# Nanobody substitutions at the surface of RsfS

The surface this nanobody covers on ribosomal silencing factor RsfS, from Eubacteriales, is built from strands, helices and neighbouring loops. Much of it is aromatic or aliphatic, with acidic side chains alongside. Nothing here is measured experimentally; all structures and binding effects are computational predictions.

Target sequence: MNREEMMVECAVKALQNKMAKNVVSLHVGAATIITDYFVLATGSNKSQMDAMIDGVQEEMRNAGYELRTREGQAQGGWVLLDYGDVVVHIFDNEMRDFYALDSTWRDVDKKTWTD

Starting nanobody: EVQLVESGGGLVKPGGSLRLSCAASGFTFSTYDMAWFRQAPGKEREFVSAIRLGIITAYADSVKGRFTISRDNAKNSLYLQMNSLRAEDTAVYYCAALSSFSGRPYRPEIYDYWGQGTLVTVSS

Co-folded model of the target and the binder:
Amino acid sequence: MNREEMMVECAVKALQNKMAKNVVSLHVGAATIITDYFVLATGSNKSQMDAMIDGVQEEMRNAGYELRTREGQAQGGWVLLDYGDVVVHIFDNEMRDFYALDSTWRDVDKKTWTD
Amino acid sequence: EVQLVESGGGLVKPGGSLRLSCAASGFTFSTYDMAWFRQAPGKEREFVSAIRLGIITAYADSVKGRFTISRDNAKNSLYLQMNSLRAEDTAVYYCAALSSFSGRPYRPEIYDYWGQGTLVTVSS
Repeated sequence: MNREEMMVECAVKALQNKMAKNVVSLHVGAATIITDYFVLATGSNKSQMDAMIDGVQEEMRNAGYELRTREGQAQGGWVLLDYGDVVVHIFDNEMRDFYALDSTWRDVDKKTWTD
Repeated sequence: EVQLVESGGGLVKPGGSLRLSCAASGFTFSTYDMAWFRQAPGKEREFVSAIRLGIITAYADSVKGRFTISRDNAKNSLYLQMNSLRAEDTAVYYCAALSSFSGRPYRPEIYDYWGQGTLVTVSS
């Protein structure tokens, strides 16, 4: 398992620990040079989204993966955590459906993560 | 001075295609999220499409599958490819730019800059 895949698993586990819904990874590196993976997750409310954001940052930091940038806030319905090779997207329900990244990136390898 | 200048509008028959362009100047184009809105006579300005972070696209339900948003940062240009045009697509189309991150791009009041618009008429 390569480094990018280990980063994805670290982020996914952190999200699952916060009971995130619809956790999906997309291997977008085949279609763009900006990053290798998107990790998508849905939170049911602002408090859960905040816990997911904090959980991902804590676990990624503990594993030695550096956050490049953070964009957005939970009340805006979309938060982006950019780790370079992996970009984590934390959505509320409305914004998850609005952007529908699974549908937009339908030609890339997709993995649905279950507990 | 910030400018957004739309072009490419015109008269087209139903089922036809048009490609709109928006030339940007006076700001660092690559750092802004970009969107298209449209306004038909007597109606409110409505969201058409946005391109966020260079690669993440969103579309109004009414245009999904028919319209494609893209950008070229080297040319400071935003594009809208409109296919399978319908009479209800008749409107003035506006280019808009947003500097701060927002999860809800369909709200016109959050945008920093607007173009003057280009008219698209879809008629037999």

Numbering is sequential along each chain and follows no antibody scheme. In the starting model, the binder's CDR2 lies against target Ile34, Trp78, Phe98, Tyr99, Leu101 and Trp105. CDR3 shares some of that surface and extends to target Glu71, Asp92, Glu94 and Met95, while framework Phe47 rests on target Phe98. This design is the first running best.

1. According to the prediction, the R52M+R104N variant binds the target far worse than the running best. Binder Arg52 normally lies against target Trp78 and hydrogen-bonds to Tyr99. Binder Arg104 forms salt bridges with target Asp92 and Glu94, hydrogen-bonds to the Gly76 backbone and touches Met95. The variant cannot be placed reliably, but a short, neutral asparagine is unlikely to sustain that network.

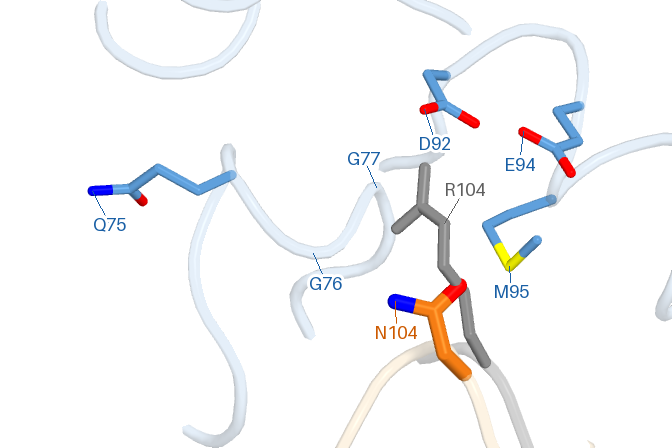
R104N is shown near target Gly76, Asp92, Glu94 and Met95, with the old side chain gray, the new one orange and target residues blue. Each close-up shows one of several predicted models, with close polar atoms joined by dashes; a bond that most other predictions lack is treated as absent in the text.

2. If R52M+Y106H is made, the binder is expected to bind worse. Binder Tyr106 hydrogen-bonds to target Glu94 and sets its ring against Met95 and Phe98. The smaller, more polar histidine may cover these poorly, though its placement is uncertain. With R52M common to this trial and the last, Y106H appears less costly than R104N.

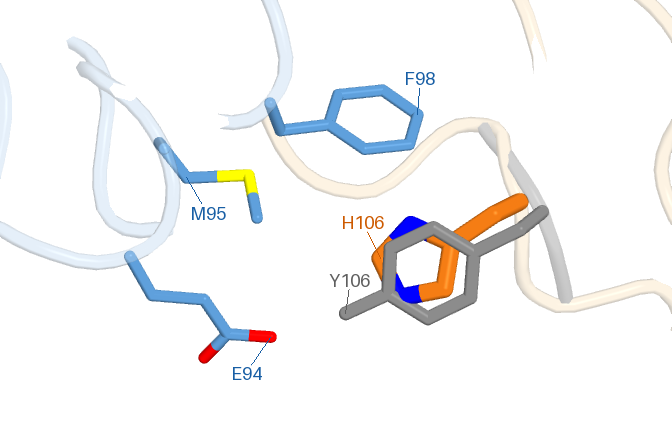
Y106H is shown with target Glu94, Met95 and Phe98.

3. The computed verdict on F101E+R104W is greatly reduced binding. Binder Phe101 sits against target Glu71, Gly72 and Trp78, so a glutamate there could bring like charges together. Tryptophan, meanwhile, cannot replace the salt bridges of binder Arg104. Both explanations are inferences, since no dependable bound structure emerges.

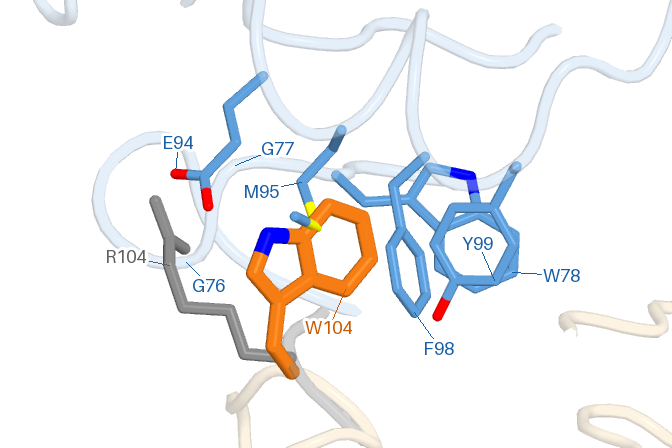
R104W, laid onto the earlier design's pose, is shown near target Trp78, Glu94, Met95 and Phe98.

4. The R52V+Y106R variant is predicted to bind far worse than the running best. Valine gives up the hydrogen bond to target Tyr99. Arginine might in principle pair with target Glu94, but it offers no aromatic ring to Met95 and Phe98. The new contacts are unresolved, and this trial alone cannot divide the loss between the substitutions.

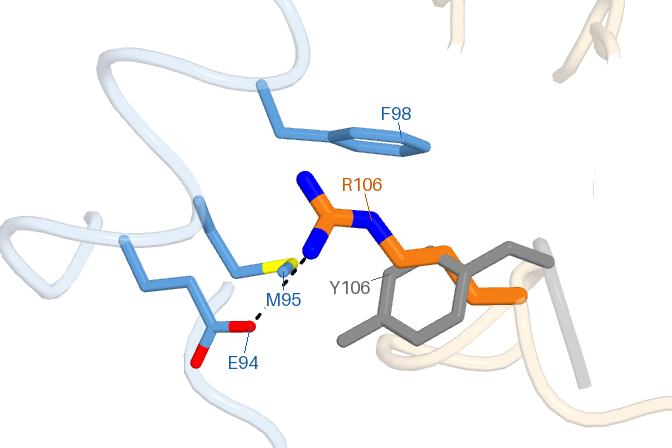
Y106R is shown beside target Glu94, Met95 and Phe98.

5. With L53F+R104N, the binder is expected to bind far worse. Binder Leu53 touches target Trp78, and phenylalanine keeps that position hydrophobic. The model settles on no clear arrangement, but another large loss involving R104N points toward the missing salt bridges to target Asp92 and Glu94.

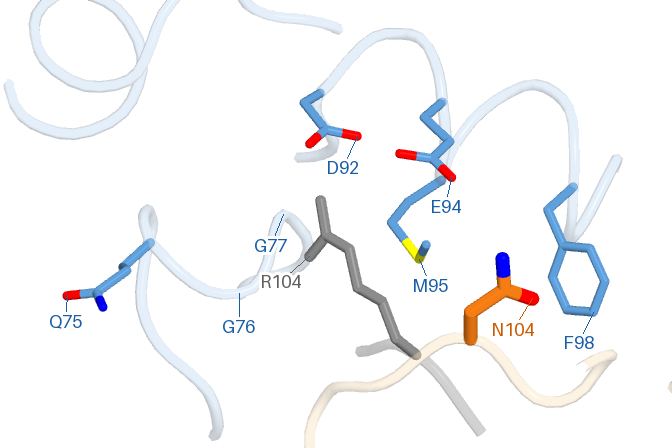
R104N is shown among target Gly76, Asp92, Glu94, Met95 and Phe98.

6. The predicted verdict on I56L+Y106L is reduced binding. Binder Ile56 nestles among target Trp78, Tyr99 and Leu101, where even a shift in branching could matter. Leucine at binder position 106 has neither the ring nor the hydroxyl that meets target Glu94. Without a trustworthy pose, either change could be responsible.

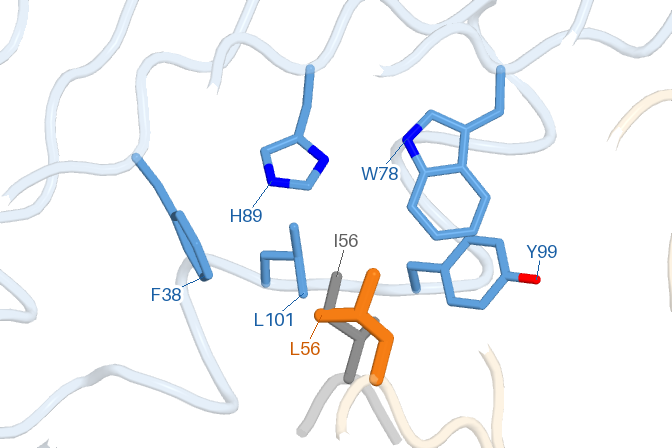
I56L is shown with target Phe38, Trp78, His89, Tyr99 and Leu101.

7. According to the prediction, L98T+Y106F binds worse than the running best. Phenylalanine keeps the ring of binder Tyr106 but cannot hydrogen-bond to target Glu94, which suggests that the hydroxyl matters. However, binder Leu98, which has no persistent target contact, might support the shape of CDR3, and the variant's geometry is too uncertain to decide.

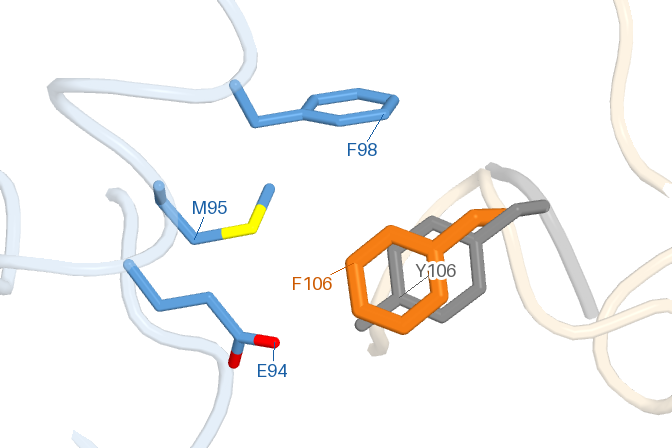
Y106F is shown against target Glu94, Met95 and Phe98.

8. If L53F+Y106D is made, predicted binding is far worse. Aspartate removes the ring that covers target Met95 and Phe98 and would put a negative charge near Glu94. Repulsion could explain the size of the loss, although the complex is poorly defined and the change beside target Trp78 may contribute.

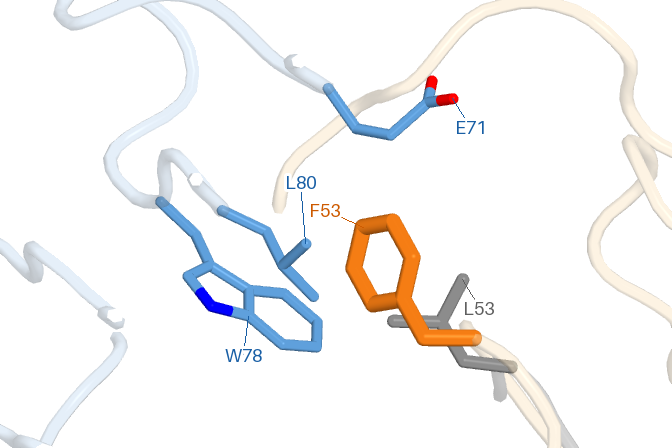
L53F is shown near target Glu71, Trp78 and Leu80.

9. The computed verdict on R52T+L53I is sharply reduced binding. Both original binder residues lean on target Trp78, and the arginine also bonds to target Tyr99. No convincing pose replaces those contacts. Adjacent compact, beta-branched side chains may leave this patch poorly covered or strain CDR2.

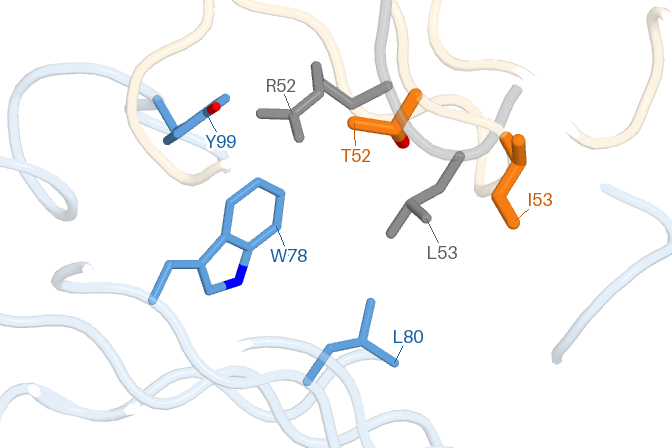
R52T+L53I is shown with target Trp78, Leu80 and Tyr99.

10. The R104N+Y106L variant is modelled as binding far worse than the running best. Binder Arg104 and Tyr106 both engage target Glu94 and Met95, so this pair probably undoes much of the hold on that helix. Where the replacements sit is unclear, but the loss exceeds that of trial 6, where Y106L accompanies I56L.

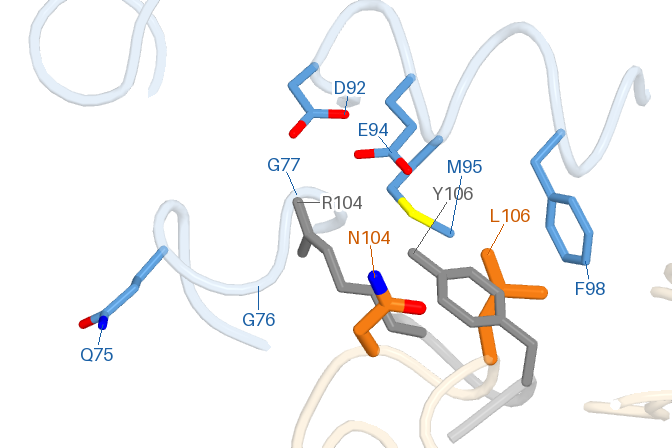
R104N+Y106L is shown near target Asp92, Glu94, Met95 and Phe98.

11. With R52F+S102I, the binder is expected to bind worse. Phenylalanine could lie against target Trp78 but cannot reproduce the arginine's hydrogen bond to Tyr99. Binder Ser102 only grazes that same tyrosine, and isoleucine may crowd it. Lacking a reliable structure, the contacts do not settle the cause.

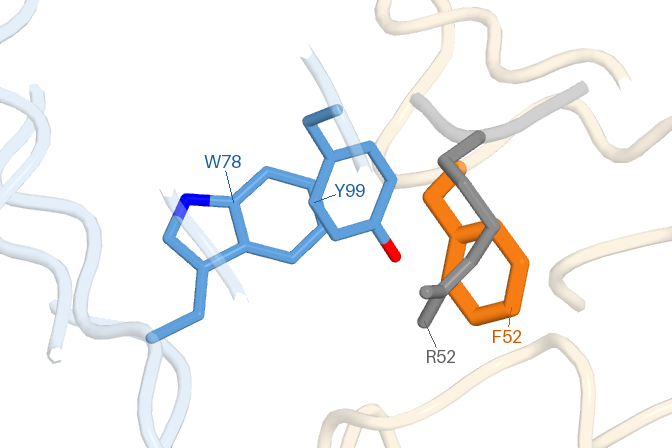
R52F is shown beside target Trp78 and Tyr99.

12. The predicted verdict on I56Q+F101H is greatly reduced binding. Glutamine would bring an amide among target Trp78, Tyr99 and Leu101, while histidine offers a more polar ring to target Glu71, Gly72 and Trp78. Burying polar groups without partners is costly, which is a plausible reading, although the binding mode is unresolved.

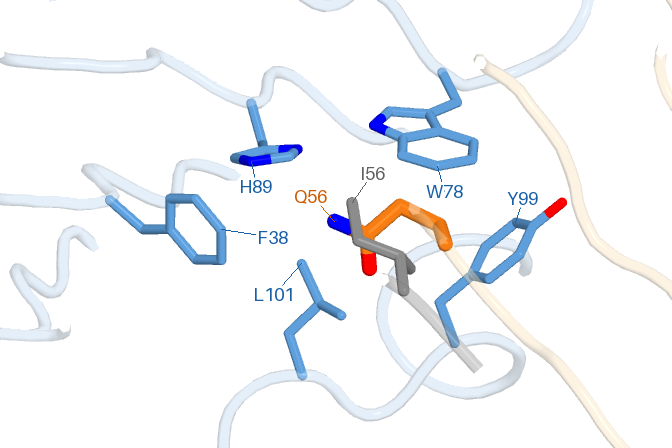
I56Q is shown among target Phe38, Trp78, His89, Tyr99 and Leu101.

13. According to the prediction, R52M+F101G binds worse than the running best. Binder Arg52 and Phe101 both contact target Trp78. Methionine might retain some of that packing, whereas glycine removes the ring and may loosen CDR3. The model gives no firm placement against which to check this.

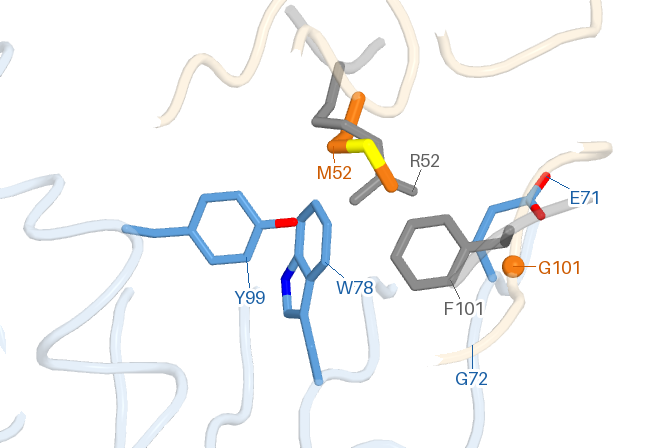
R52M+F101G is shown with target Glu71, Gly72, Trp78 and Tyr99.

14. If F101Y+R104V is made, the binder is predicted to bind far worse. Tyrosine only adds a hydroxyl to the ring near target Glu71, but valine lacks the reach and charge to engage target Asp92 and Glu94. The pose is again doubtful, though the result matches the other pairs that remove binder Arg104.

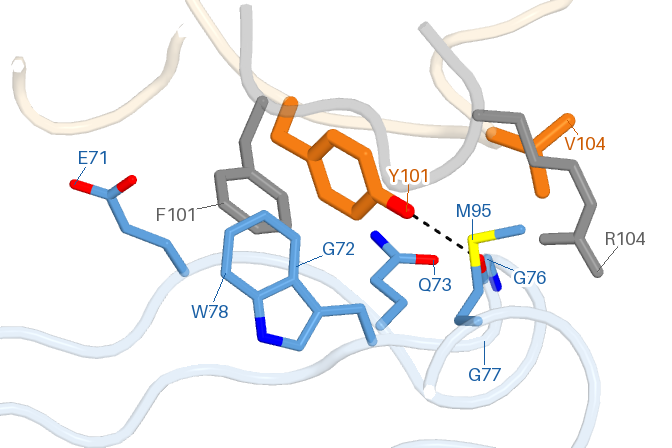
F101Y+R104V is shown near target Glu71, Gly72, Gly76, Trp78 and Met95.

15. The computed verdict on I55P+T57V is reduced binding. Binder Ile55 rests on target Ile34 and Trp105, while binder Thr57 merely brushes target Tyr99 and Thr104. Proline could reduce that packing and constrain the CDR2 backbone, but its effect is not isolated and the new contacts cannot be assigned.

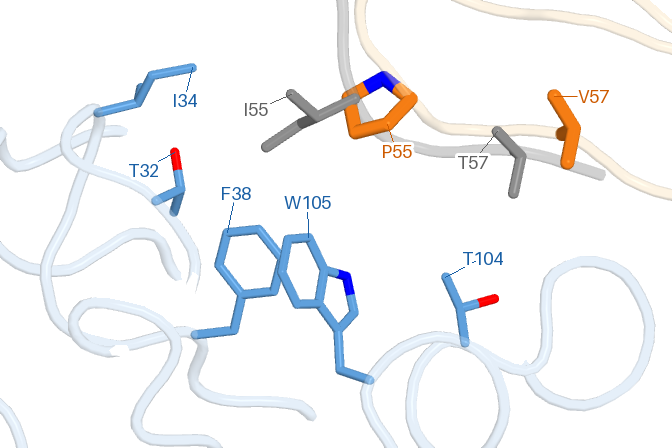
I55P+T57V is shown with target Ile34, Phe38, Thr104 and Trp105.

16. The R52V+L53W variant is predicted to bind far better than the running best. Binder Val52 loses the arginine's hydrogen bond but packs against both target Trp78 and Tyr99. Where binder Leu53 touches only target Trp78, the new tryptophan reaches target Ile34, Leu80, Asp82 and Val87, and binder Ile56 gains contact with target Phe38. The broad indole probably helps by covering a largely hydrophobic stretch of the strands. R52V also appears in the large loss of trial 4, so it does not ensure a gain, and the credit belongs to the pair. Both substitutions are carried forward.

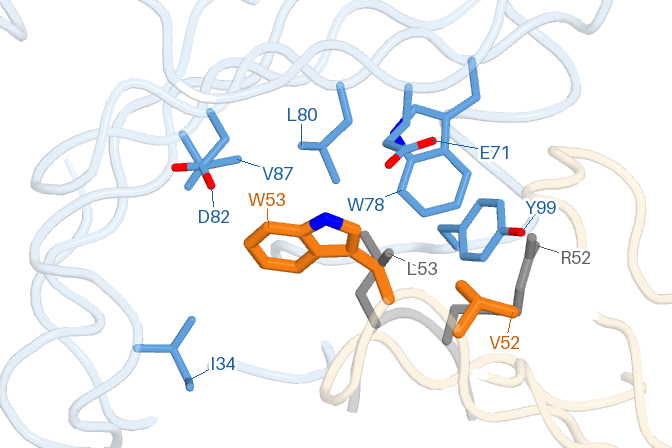
R52V+L53W is shown with target Ile34, Trp78, Leu80, Asp82, Val87 and Tyr99.

17. If G54K+R107D is added, the binder is expected to bind better. Binder Gly54 has no lasting target contact, whereas lysine lies against target Ile34, presumably through its aliphatic stem. Binder Ile56 also picks up target His89. Neither arginine nor aspartate at binder position 107 steadily touches the target, so contacts do not explain any part it plays. Both substitutions join the running best.

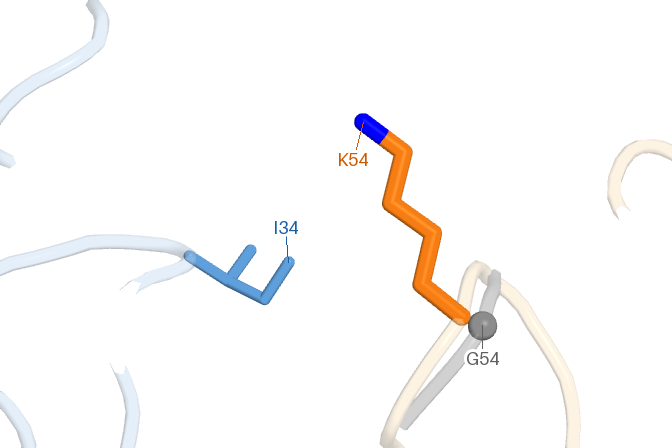
G54K is shown beside target Ile34.

18. The predicted verdict on I55L+F101P is reduced binding. In the running best, binder Ile55 touches target Ile34, Phe38 and Trp105, but leucine keeps only Ile34. Proline retains target Gly72 and loses Glu71 and Trp78. Elsewhere, binder Trp53 trades target Asp82 for Phe38, binder Pro105 trades target Tyr99 for Met95, and binder Arg104 adds packing against target Gly76. The backbone of binder Gly103 also loses its hydrogen bond to target Tyr99. Both loops seem to adjust without making up the loss, and neither substitution is kept.

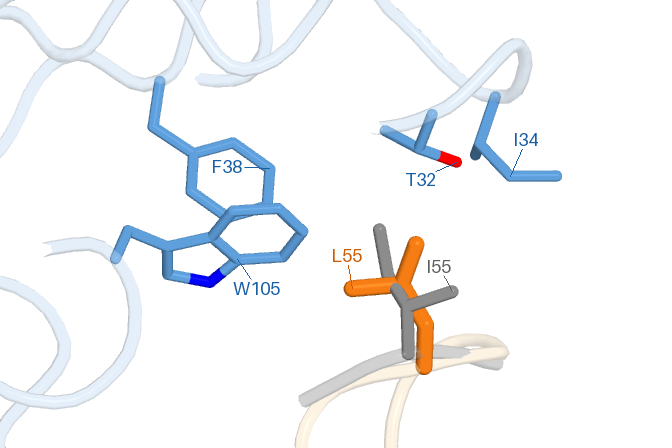
I55L is shown with target Thr32, Ile34, Phe38 and Trp105.

The best design overall is that of trial 17, carrying R52V+L53W+G54K+R107D. It is predicted to bind far better than the start, and its interface is modelled with confidence.

Final nanobody: EVQLVESGGGLVKPGGSLRLSCAASGFTFSTYDMAWFRQAPGKEREFVSAIVWKIITAYADSVKGRFTISRDNAKNSLYLQMNSLRAEDTAVYYCAALSSFSGRPYDPEIYDYWGQGTLVTVSS

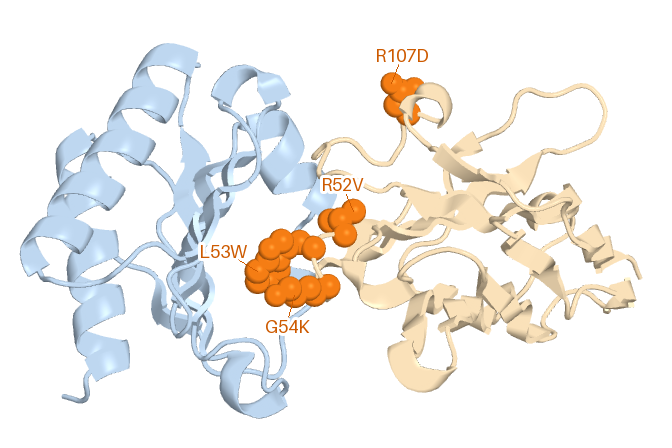
The whole final complex is shown with the target pale blue, the binder pale orange and the side chains that differ from the start as orange spheres.

The predictions favor a binder whose CDR2 fits closely over the target's hydrophobic surface. That means a compact valine at binder position 52 against target Trp78 and Tyr99, paired with tryptophan at 53 across target Ile34, Leu80, Asp82 and Val87. Binder Lys54 and Ile55 cover target Ile34, with the isoleucine also reaching Phe38 and Trp105, and binder Ile56 sits among target Phe38, Trp78, His89, Tyr99 and Leu101. Binder Phe47, Ala58 and Pro105 add packing around target Phe98, although no trial varies them.

In CDR3, the predictions favor phenylalanine at 101 against target Trp78, a long, positive arginine at 104 for target Asp92 and Glu94, and tyrosine at 106, whose ring covers target Met95 and Phe98 while its hydroxyl can serve Glu94. Because the substitutions come in pairs, each single-position preference is an inference. With that caution, the predictions argue against replacing binder Arg104 or Tyr106, putting acidic side chains beside the target's glutamates, and exchanging binder Ile55, Ile56 or Phe101 for smaller, more polar or differently branched residues.